# Reshaping a minibinder against an HTH HARE-type domain

The surface covered by this binder lay mostly along a helix of the target and the loop and strand that followed it, with a neighbouring helix at one edge. It offered a mixture of greasy side chains, charged groups and exposed backbone. The target was an HTH HARE-type domain-containing protein from Mesomycoplasma hyopneumoniae, and the binder was a helical protein of 85 residues.

Target: MGLKPKKGYKNVKTIISIAIDFLKNRESAHFSDIFLEVQTSLMSKWENQLPNLSTDKILTLKRGELYKLLSIDGNFVPLGDNYWTLRSDLNA

Starting binder: GLSPKEEEEAARFFGAYEILYPLVRAGLLTKKEVKKILKLRYPKMSEDSFKEGAKKFFKKGEDLDPNSEDAKILVKNIKKYIKAN

Predicted starting complex, target first:
């Protein structure tokens, strides 16, 4: 089972939560597909937070952040060739 | 040398140290918790690699903002994973 927002709390859109939700209904996905989903959800927020950076610079920084988060958050499992899946309790 | 797959794993391991460093500096994780999550997630990494990674806590890298919601969720998930294992 992936992480879900608890009932009664704000539904915070974060890189980790979006990546989990994207992978919940998939066997696996390539990093670039995960990042596109994250970007689609958060780009406006990032532009507001980083108003002095170009689009390309924001995307470079956030791609790096996503990769590092996938690499340490225990819900994510690398499959090689930059494909990712959720931890095994979702893939029996 | 390392195989391409082993090089990918090493890159993830060292990148993970880089994102964890600001959380340790902010007091949200301890160095012991960092070592434990990394041993659980990267059980095949050598002790020399752990020593090398730990030197990165002294050096600057790209930082995760410790006050961000992503940082808060990462800390929560790390502590949950350690407790479960």
């Amino acid at each position: 089972m992936g992480l879900k927002p608890k009932k009664g709390y704000k539904n915070v859109k974060t890189i980790i939560s979006i990546a989990i939700d994207f992978l919940k209904n998939r066997e696996s996905a390539h990093f670039s597909d995960i990042f596109l989903e994250v970007q689609t959800s958060l780009m406006s927020k990032w532009e507001n937070q980083l108003p002095n950076l170009s689009t390309d610079k924001i995307l470079t920084l956030k791609r790096g952040e996503l990769y590092k988060l996938l690499s340490i958050d225990g819900n994510f499992v690398p499959l090689g060739d930059n494909y990712w899946t959720l931890r095994s309790d979702l893939n029996a | 040398g390392l195989s391409p797959k082993e090089e990918e794993e090493a890159a993830r391991f060292f990148g993970a140290y880089e994102i964890l460093y600001p959380l340790v500096r902010a007091g949200l994780l301890t160095k012991k918790e960092v070592k434990k999550i990394l041993k659980l997630r990267y059980p095949k990494m050598s002790e020399d690699s752990f020593k090398e990674g730990a030197k990165k806590f002294f050096k600057k890298g790209e930082d995760l903002d410790p006050n961000s919601e992503d940082a808060k969720i990462l800390v929560k998930n790390i502590k949950k994973y350690i407790k479960a294992n």

All structures and binding effects here were model predictions, so experiments might show something different.

At the start, the binder's first helix lay against the target's Tyr67, Lys68, Ser71 and Ile72. Its second helix reached Ile72 and the backbone nearby, while its fourth ran from the target's Thr14 and Ile16 toward Asp73 and Arg87. Each trial made a pair of swaps in the binder and was compared with the reference, the best design up to that point.

## Trial 1: tryptophan in place of Arg12, threonine in place of Arg41

This pair was predicted to weaken binding severely, and the starting design remained the reference. The binder's Arg12 had rested against the target's Tyr67, Ser71, Pro78 and Trp84, while its Arg41 had hydrogen-bonded to the target backbone at Leu70, Ser71 and Phe76. Arginine combines a long, flexible stem with a tip that donates hydrogen bonds, and neither replacement offered that combination. The variant had no reliable bound structure, so the blame could not be divided.

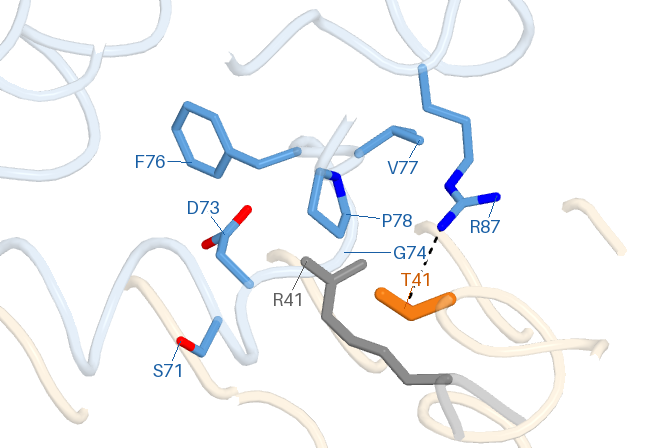
Threonine (new side chain, orange) in place of Arg41 (old side chain, gray), with target residues in blue, including Ser71, Asp73 and Phe76. In every panel, a dashed line is a polar contact in that particular model; some don't hold up in repeat predictions, and the text doesn't count them.

## Trial 2: glutamate in place of Lys31, leucine in place of Ile73

These swaps were expected to enhance affinity, and both entered the reference. Binder position 31 had no lasting contact with the target before or after. On the fourth helix, Ile73 had touched the target's Thr14 and Ile16, whereas leucine kept only Ile16. Leucine generally suits a helix better than isoleucine, which may have helped, but the contacts alone did not explain the gain.

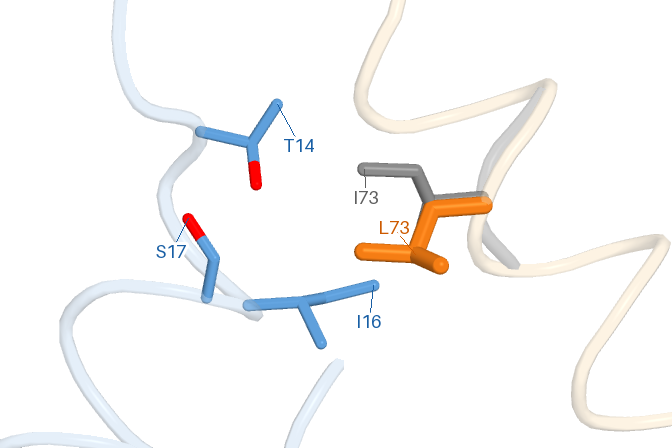
Leucine in place of Ile73, beside the target's Thr14, Ile16 and Ser17.

## Trial 3: lysine in place of Ala11, alanine in place of Asp63

Predicted binding weakened, and neither swap was kept. The binder's Ala11 had grazed the target's Tyr67, but lysine found no regular partner. Position 63, in a binder loop, had none in either form. The binder's Glu8 also ceased to sit near the target's Asp81, and separating like charges should, if anything, have helped. The contacts left this loss unexplained.

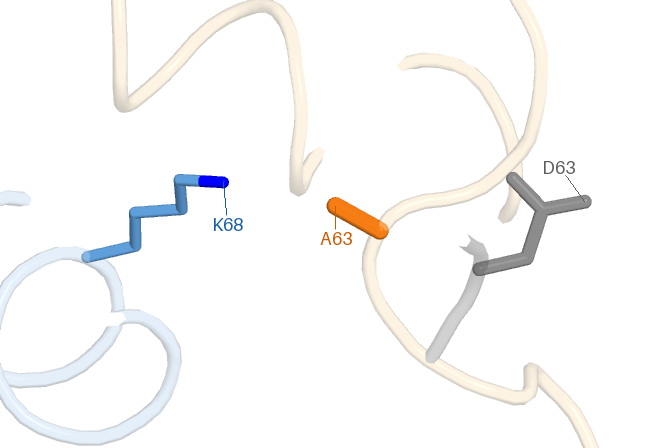
Alanine in place of Asp63, with the target's Lys68.

## Trial 4: aspartate in place of Lys59, alanine in place of Asp63

The pair was expected to reduce affinity and was dropped. Binder position 59 stayed clear of the target, while Ala63 brushed the target's Glu65 and Lys68. The binder's Ile19 shifted from the target's Leu69 to Ile72, and its Ile37 lost hold of Ile72. With Asp63 removed in successive losing trials, I suspected that it supported the binder's loop, although it was never changed alone.

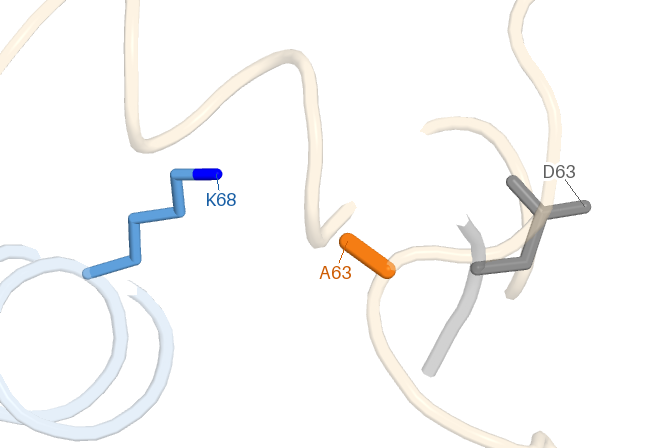
Alanine in place of Asp63, shown with Lys68 of the target.

## Trial 5: threonine in place of Arg12, glutamine in place of Asn85

Here the prediction was for much weaker binding, so the reference stood. Threonine still met the target's Tyr67 but no longer reached Ser71, Pro78 or Trp84. The binder's Ala16 also left the target's Ile72, and its Tyr42 lost a hydrogen bond to the target backbone at Ser71. The binder's terminal Gln85 only skimmed the target's Arg87. A few new contacts appeared elsewhere, but they seemed a poor exchange for arginine's reach.

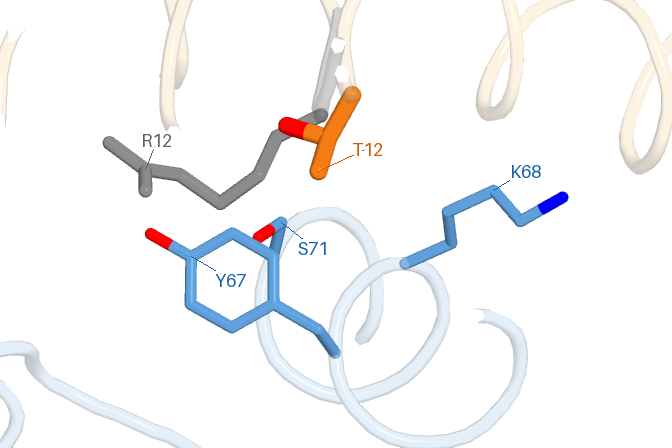
Threonine in place of Arg12, with the old binder laid onto the new pose near the target's Tyr67, Lys68 and Ser71.

## Trial 6: isoleucine in place of Leu73, isoleucine in place of Leu74

Affinity was expected to fall with these swaps, and both leucines stayed. The binder's Ile73 regained the target's Thr14, while Ile74 added the target's Leu69 to its existing partners, Ile16, Ile72 and Asp73. More contact therefore did not mean a better design. Isoleucine branches close to the backbone, and adjacent isoleucines may have fitted this helix less comfortably.

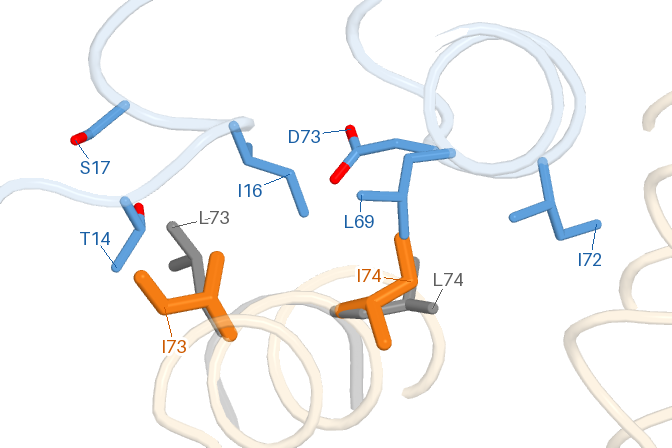
Isoleucine in place of both Leu73 and Leu74, near the target's Thr14, Ile16, Leu69 and Ile72.

## Trial 7: methionine in place of Glu8, leucine in place of Arg41

Predicted binding was essentially unchanged, and the reference was retained. Leucine gave up arginine's hydrogen bonds to the target backbone and settled against the target's Ile72. Methionine removed a negative charge near the target's Asp81 and lightly touched its Tyr67. Hydrophobic packing and relief of repulsion may have offset the missing bonds. At least in this pairing, the binder could do without Arg41.

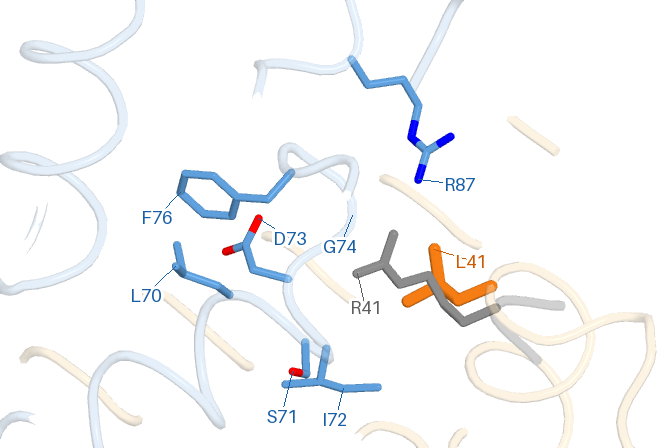
Leucine in place of Arg41, by the target's Leu70, Ser71, Ile72 and Phe76.

## Trial 8: methionine in place of Ile19, tyrosine in place of Arg41

This combination was predicted to weaken binding sharply and was discarded. The binder's Ile19 had nestled against the target's Lys68 and Leu69. Methionine was more flexible, and tyrosine put a rigid ring where arginine had reached the target backbone. Either might have spoiled the fit, but no dependable pose emerged to show how.

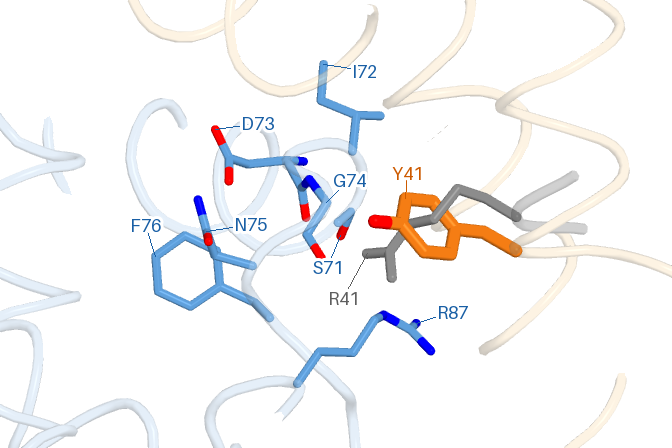
Tyrosine in place of Arg41, near the target's Ser71, Ile72, Gly74 and Phe76.

## Trial 9: valine in place of Leu74, glutamine in place of Tyr81

A large drop in affinity was expected, so neither swap went forward. The binder's Leu74 had sat against the target's Ile16, Ile72 and Asp73, whereas the shorter valine only brushed Ile16 and Leu69. Its Tyr81 had covered the target's Gly74 and Arg87 and hydrogen-bonded to that arginine, but glutamine held neither. The binder's Asn77 also lost its packing against the target's Asp73. Together, the smaller side chains appeared to loosen the fourth helix's grip.

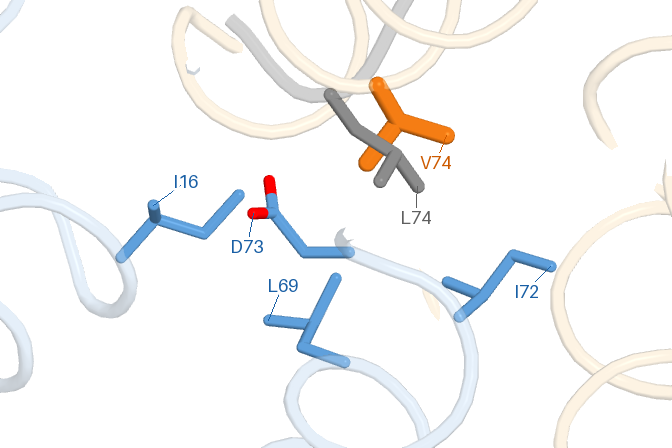
Valine in place of Leu74, facing the target's Ile16, Leu69, Ile72 and Asp73.

## Trial 10: methionine in place of Ala11, glutamine in place of Asn77

Binding was predicted to weaken greatly, and the reference held. The binder's Ala11 had made only glancing contact with the target's Tyr67, while its Asn77 had hydrogen-bonded to the target's Asp73. Glutamine carried the same amide one carbon farther out, possibly too far for that bond. Without a trustworthy pose, the methionine could not be cleared either.

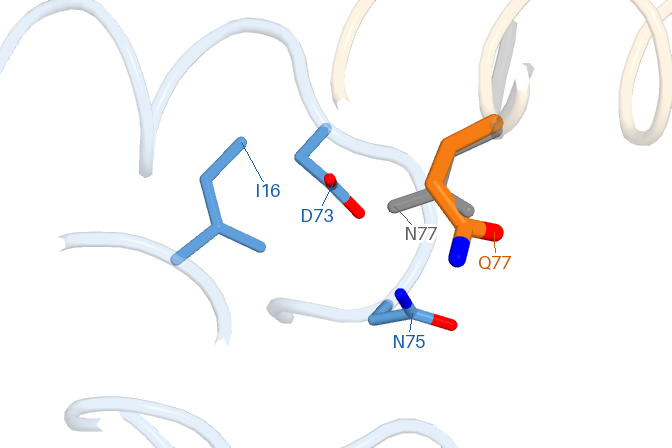
Glutamine in place of Asn77, near the target's Ile16, Asp73 and Asn75.

## Trial 11: aspartate in place of Asn77, glutamate in place of Asn85

These swaps were expected to reduce affinity and were set aside. The binder's Asp77 still lay against the target's Asp73, but a hydrogen bond had given way to neighbouring negative charges. Binder position 85 had no consistent target contact in either form. Since aspartate closely matches asparagine in shape, the likely problem was its charge and its lack of a hydrogen-bond donor.

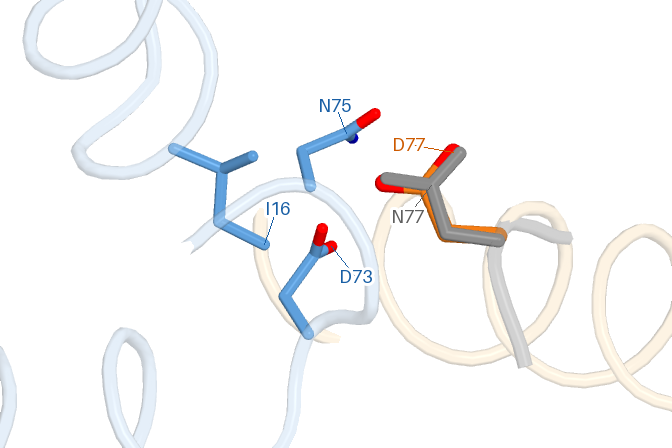
Aspartate in place of Asn77, beside the target's Asp73 and Asn75.

## Trial 12: asparagine in place of Glu8, alanine in place of Leu74

The prediction was a severe weakening of binding, and the pair was rejected. No convincing complex was obtained. Asparagine removed a charge near the target's Asp81, which seemed unlikely to hurt. Alanine, however, stripped away most of the side chain that had met the target's Ile16 and Ile72. As with valine, too little bulk at binder position 74 was the more plausible cause.

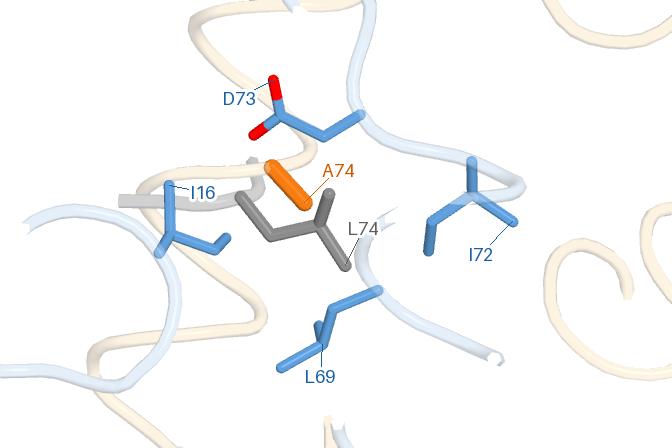
Alanine in place of Leu74, opposite the target's Ile16, Leu69 and Ile72.

## Trial 13: lysine in place of Ala11, valine in place of Ile37

Together these were predicted to strengthen binding, and the variant became the reference. The binder's Lys11 grazed the target's Tyr67, as alanine had, and Val37 kept contact with the target's Ile72. The binder's Ala16 gained contact with the target's Ser71, perhaps because a smaller neighbour let the first helix settle closer. Lys11 had also appeared in a losing pair, a reminder of how little one pairing revealed about an individual swap.

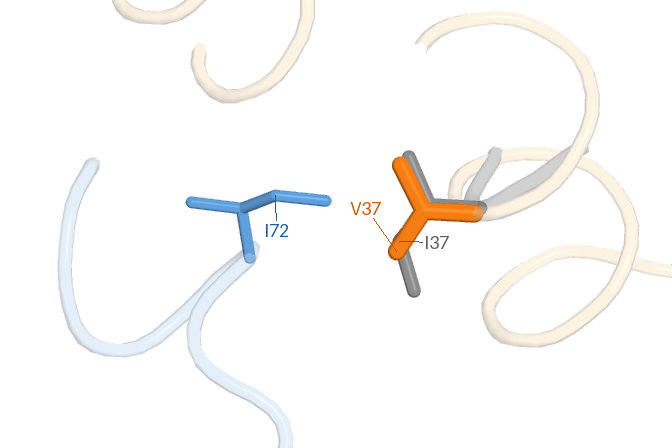
Valine in place of Ile37, against the target's Ile72.

## Trial 14: glycine in place of Leu20, isoleucine in place of Leu64

Affinity was expected to rise, and both swaps were carried forward. Glycine gave up most of leucine's contact with the target's Ile72, but the binder's Ile19 now reached that residue. The binder's Arg41 added a hydrogen bond to the target backbone at Asp73 and contact with Gly74. In the binder's loop, Ile64 brushed the target's Leu69 as well as Glu65, and the binder's Asp70 was no longer close to that glutamate. Removing bulk may have allowed a better seating, although neither swap was isolated.

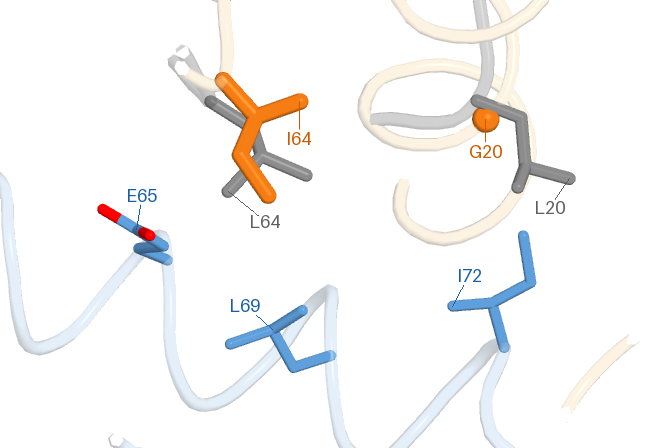
Glycine in place of Leu20 and isoleucine in place of Leu64, with the target's Glu65, Leu69 and Ile72.

## Trial 15: tyrosine in place of Glu52, aspartate in place of Glu69

This trial left predicted affinity about where it was, so the reference was unchanged. Binder position 52, on the third helix, stayed away from the target. The binder's Asp69 traded glutamate's faint contact with the target's Thr14 for packing against its Val12, while the binder's Asp70 again approached the target's Glu65. These small effects may have cancelled.

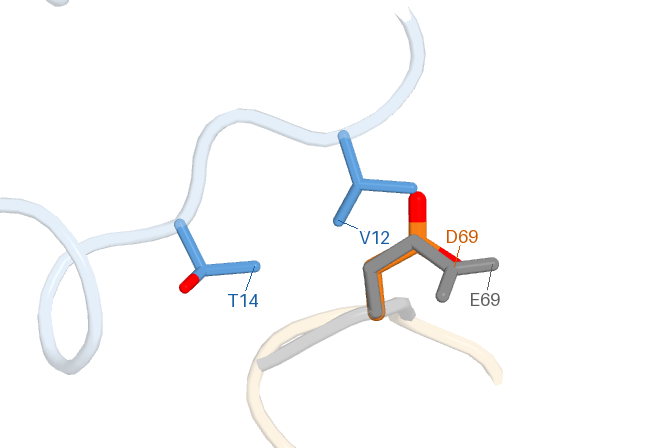
Aspartate in place of Glu69, near the target's Val12 and Thr14.

## Trial 16: isoleucine in place of Arg41, tyrosine in place of Asn77

The pair was predicted to weaken binding drastically and was not adopted. Isoleucine could not reproduce Arg41's hydrogen bonds to the target backbone, and tyrosine was far bulkier than the asparagine that had met the target's Asp73. Because leucine had been tolerated at binder position 41, the lost bonds alone seemed an incomplete explanation. The pose was too uncertain to say more.

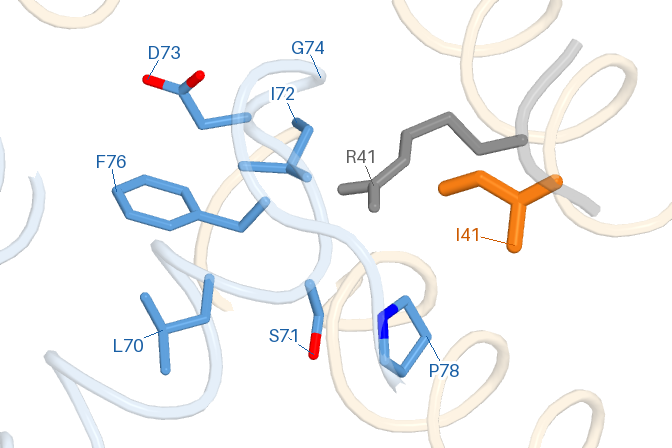
Isoleucine in place of Arg41, with the variant laid onto the earlier pose near the target's Leu70, Ser71, Asp73 and Phe76.

## Trial 17: leucine in place of Glu69, tyrosine in place of Asn77

A steep reduction in affinity was expected, and the reference stayed. Again no credible pose emerged, this time with the binder's Arg41 intact. Its Glu69 had only skimmed the target's Thr14, so suspicion fell on the tyrosine shared with the previous trial. A large ring probably did not fit beside the target's Asp73.

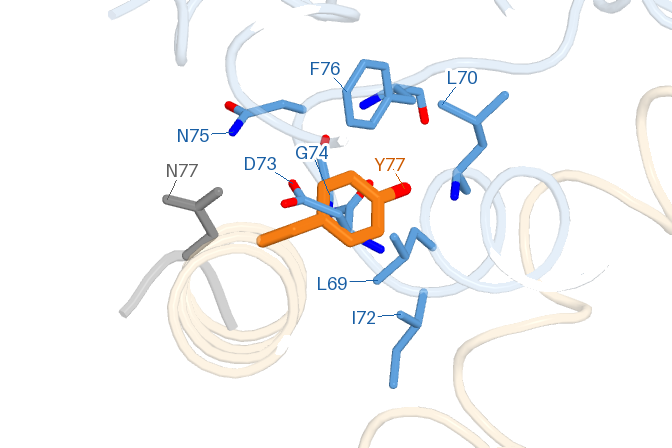
Tyrosine in place of Asn77, with the variant laid onto the earlier pose near the target's Ile72, Asp73, Gly74 and Asn75.

## The resulting design

The best design came from trial 14. It carried lysine in place of Ala11, glycine in place of Leu20, glutamate in place of Lys31, valine in place of Ile37, isoleucine in place of Leu64 and leucine in place of Ile73. It was predicted to bind far more strongly than the starting design, with a confidently modelled interface.

Final binder: GLSPKEEEEAKRFFGAYEIGYPLVRAGLLTEKEVKKVLKLRYPKMSEDSFKEGAKKFFKKGEDIDPNSEDAKLLVKNIKKYIKAN

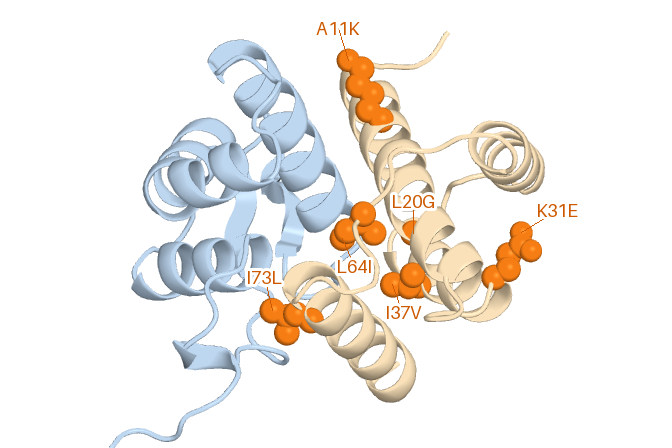
The whole final complex, with the target pale blue, the binder pale orange and side chains that differ from the start as orange spheres.

## What this target wanted from a binder

The predictions favored a close hydrophobic fit around the target's Ile72 and Ile16, supplied by the binder's Ala16, Ile19, Leu73, Leu74 and Ile78. Smaller residues at binder positions 20 and 37 accompanied gains, whereas shrinking Leu74 accompanied large losses.

Around that centre, they favored a long arginine at binder position 12, reaching the target's Tyr67, Pro78 and Trp84, and a short, neutral amide at position 77 for the target's Asp73. The binder's Arg41 bonded to exposed target backbone, and leucine was its only tolerated replacement among those tried, alongside Met8. The binder's Tyr81 lay against the target's Gly74 and Arg87. Its Glu18 formed a salt bridge with the target's Lys68, and its Tyr42 and Asp70 bonded to target backbone, although these were never varied.

With the caution that every swap had a partner, the predictions argued against shortening the binder's Arg12, Leu74 or Tyr81, removing its Asp63, or placing an acidic or larger side chain at position 77.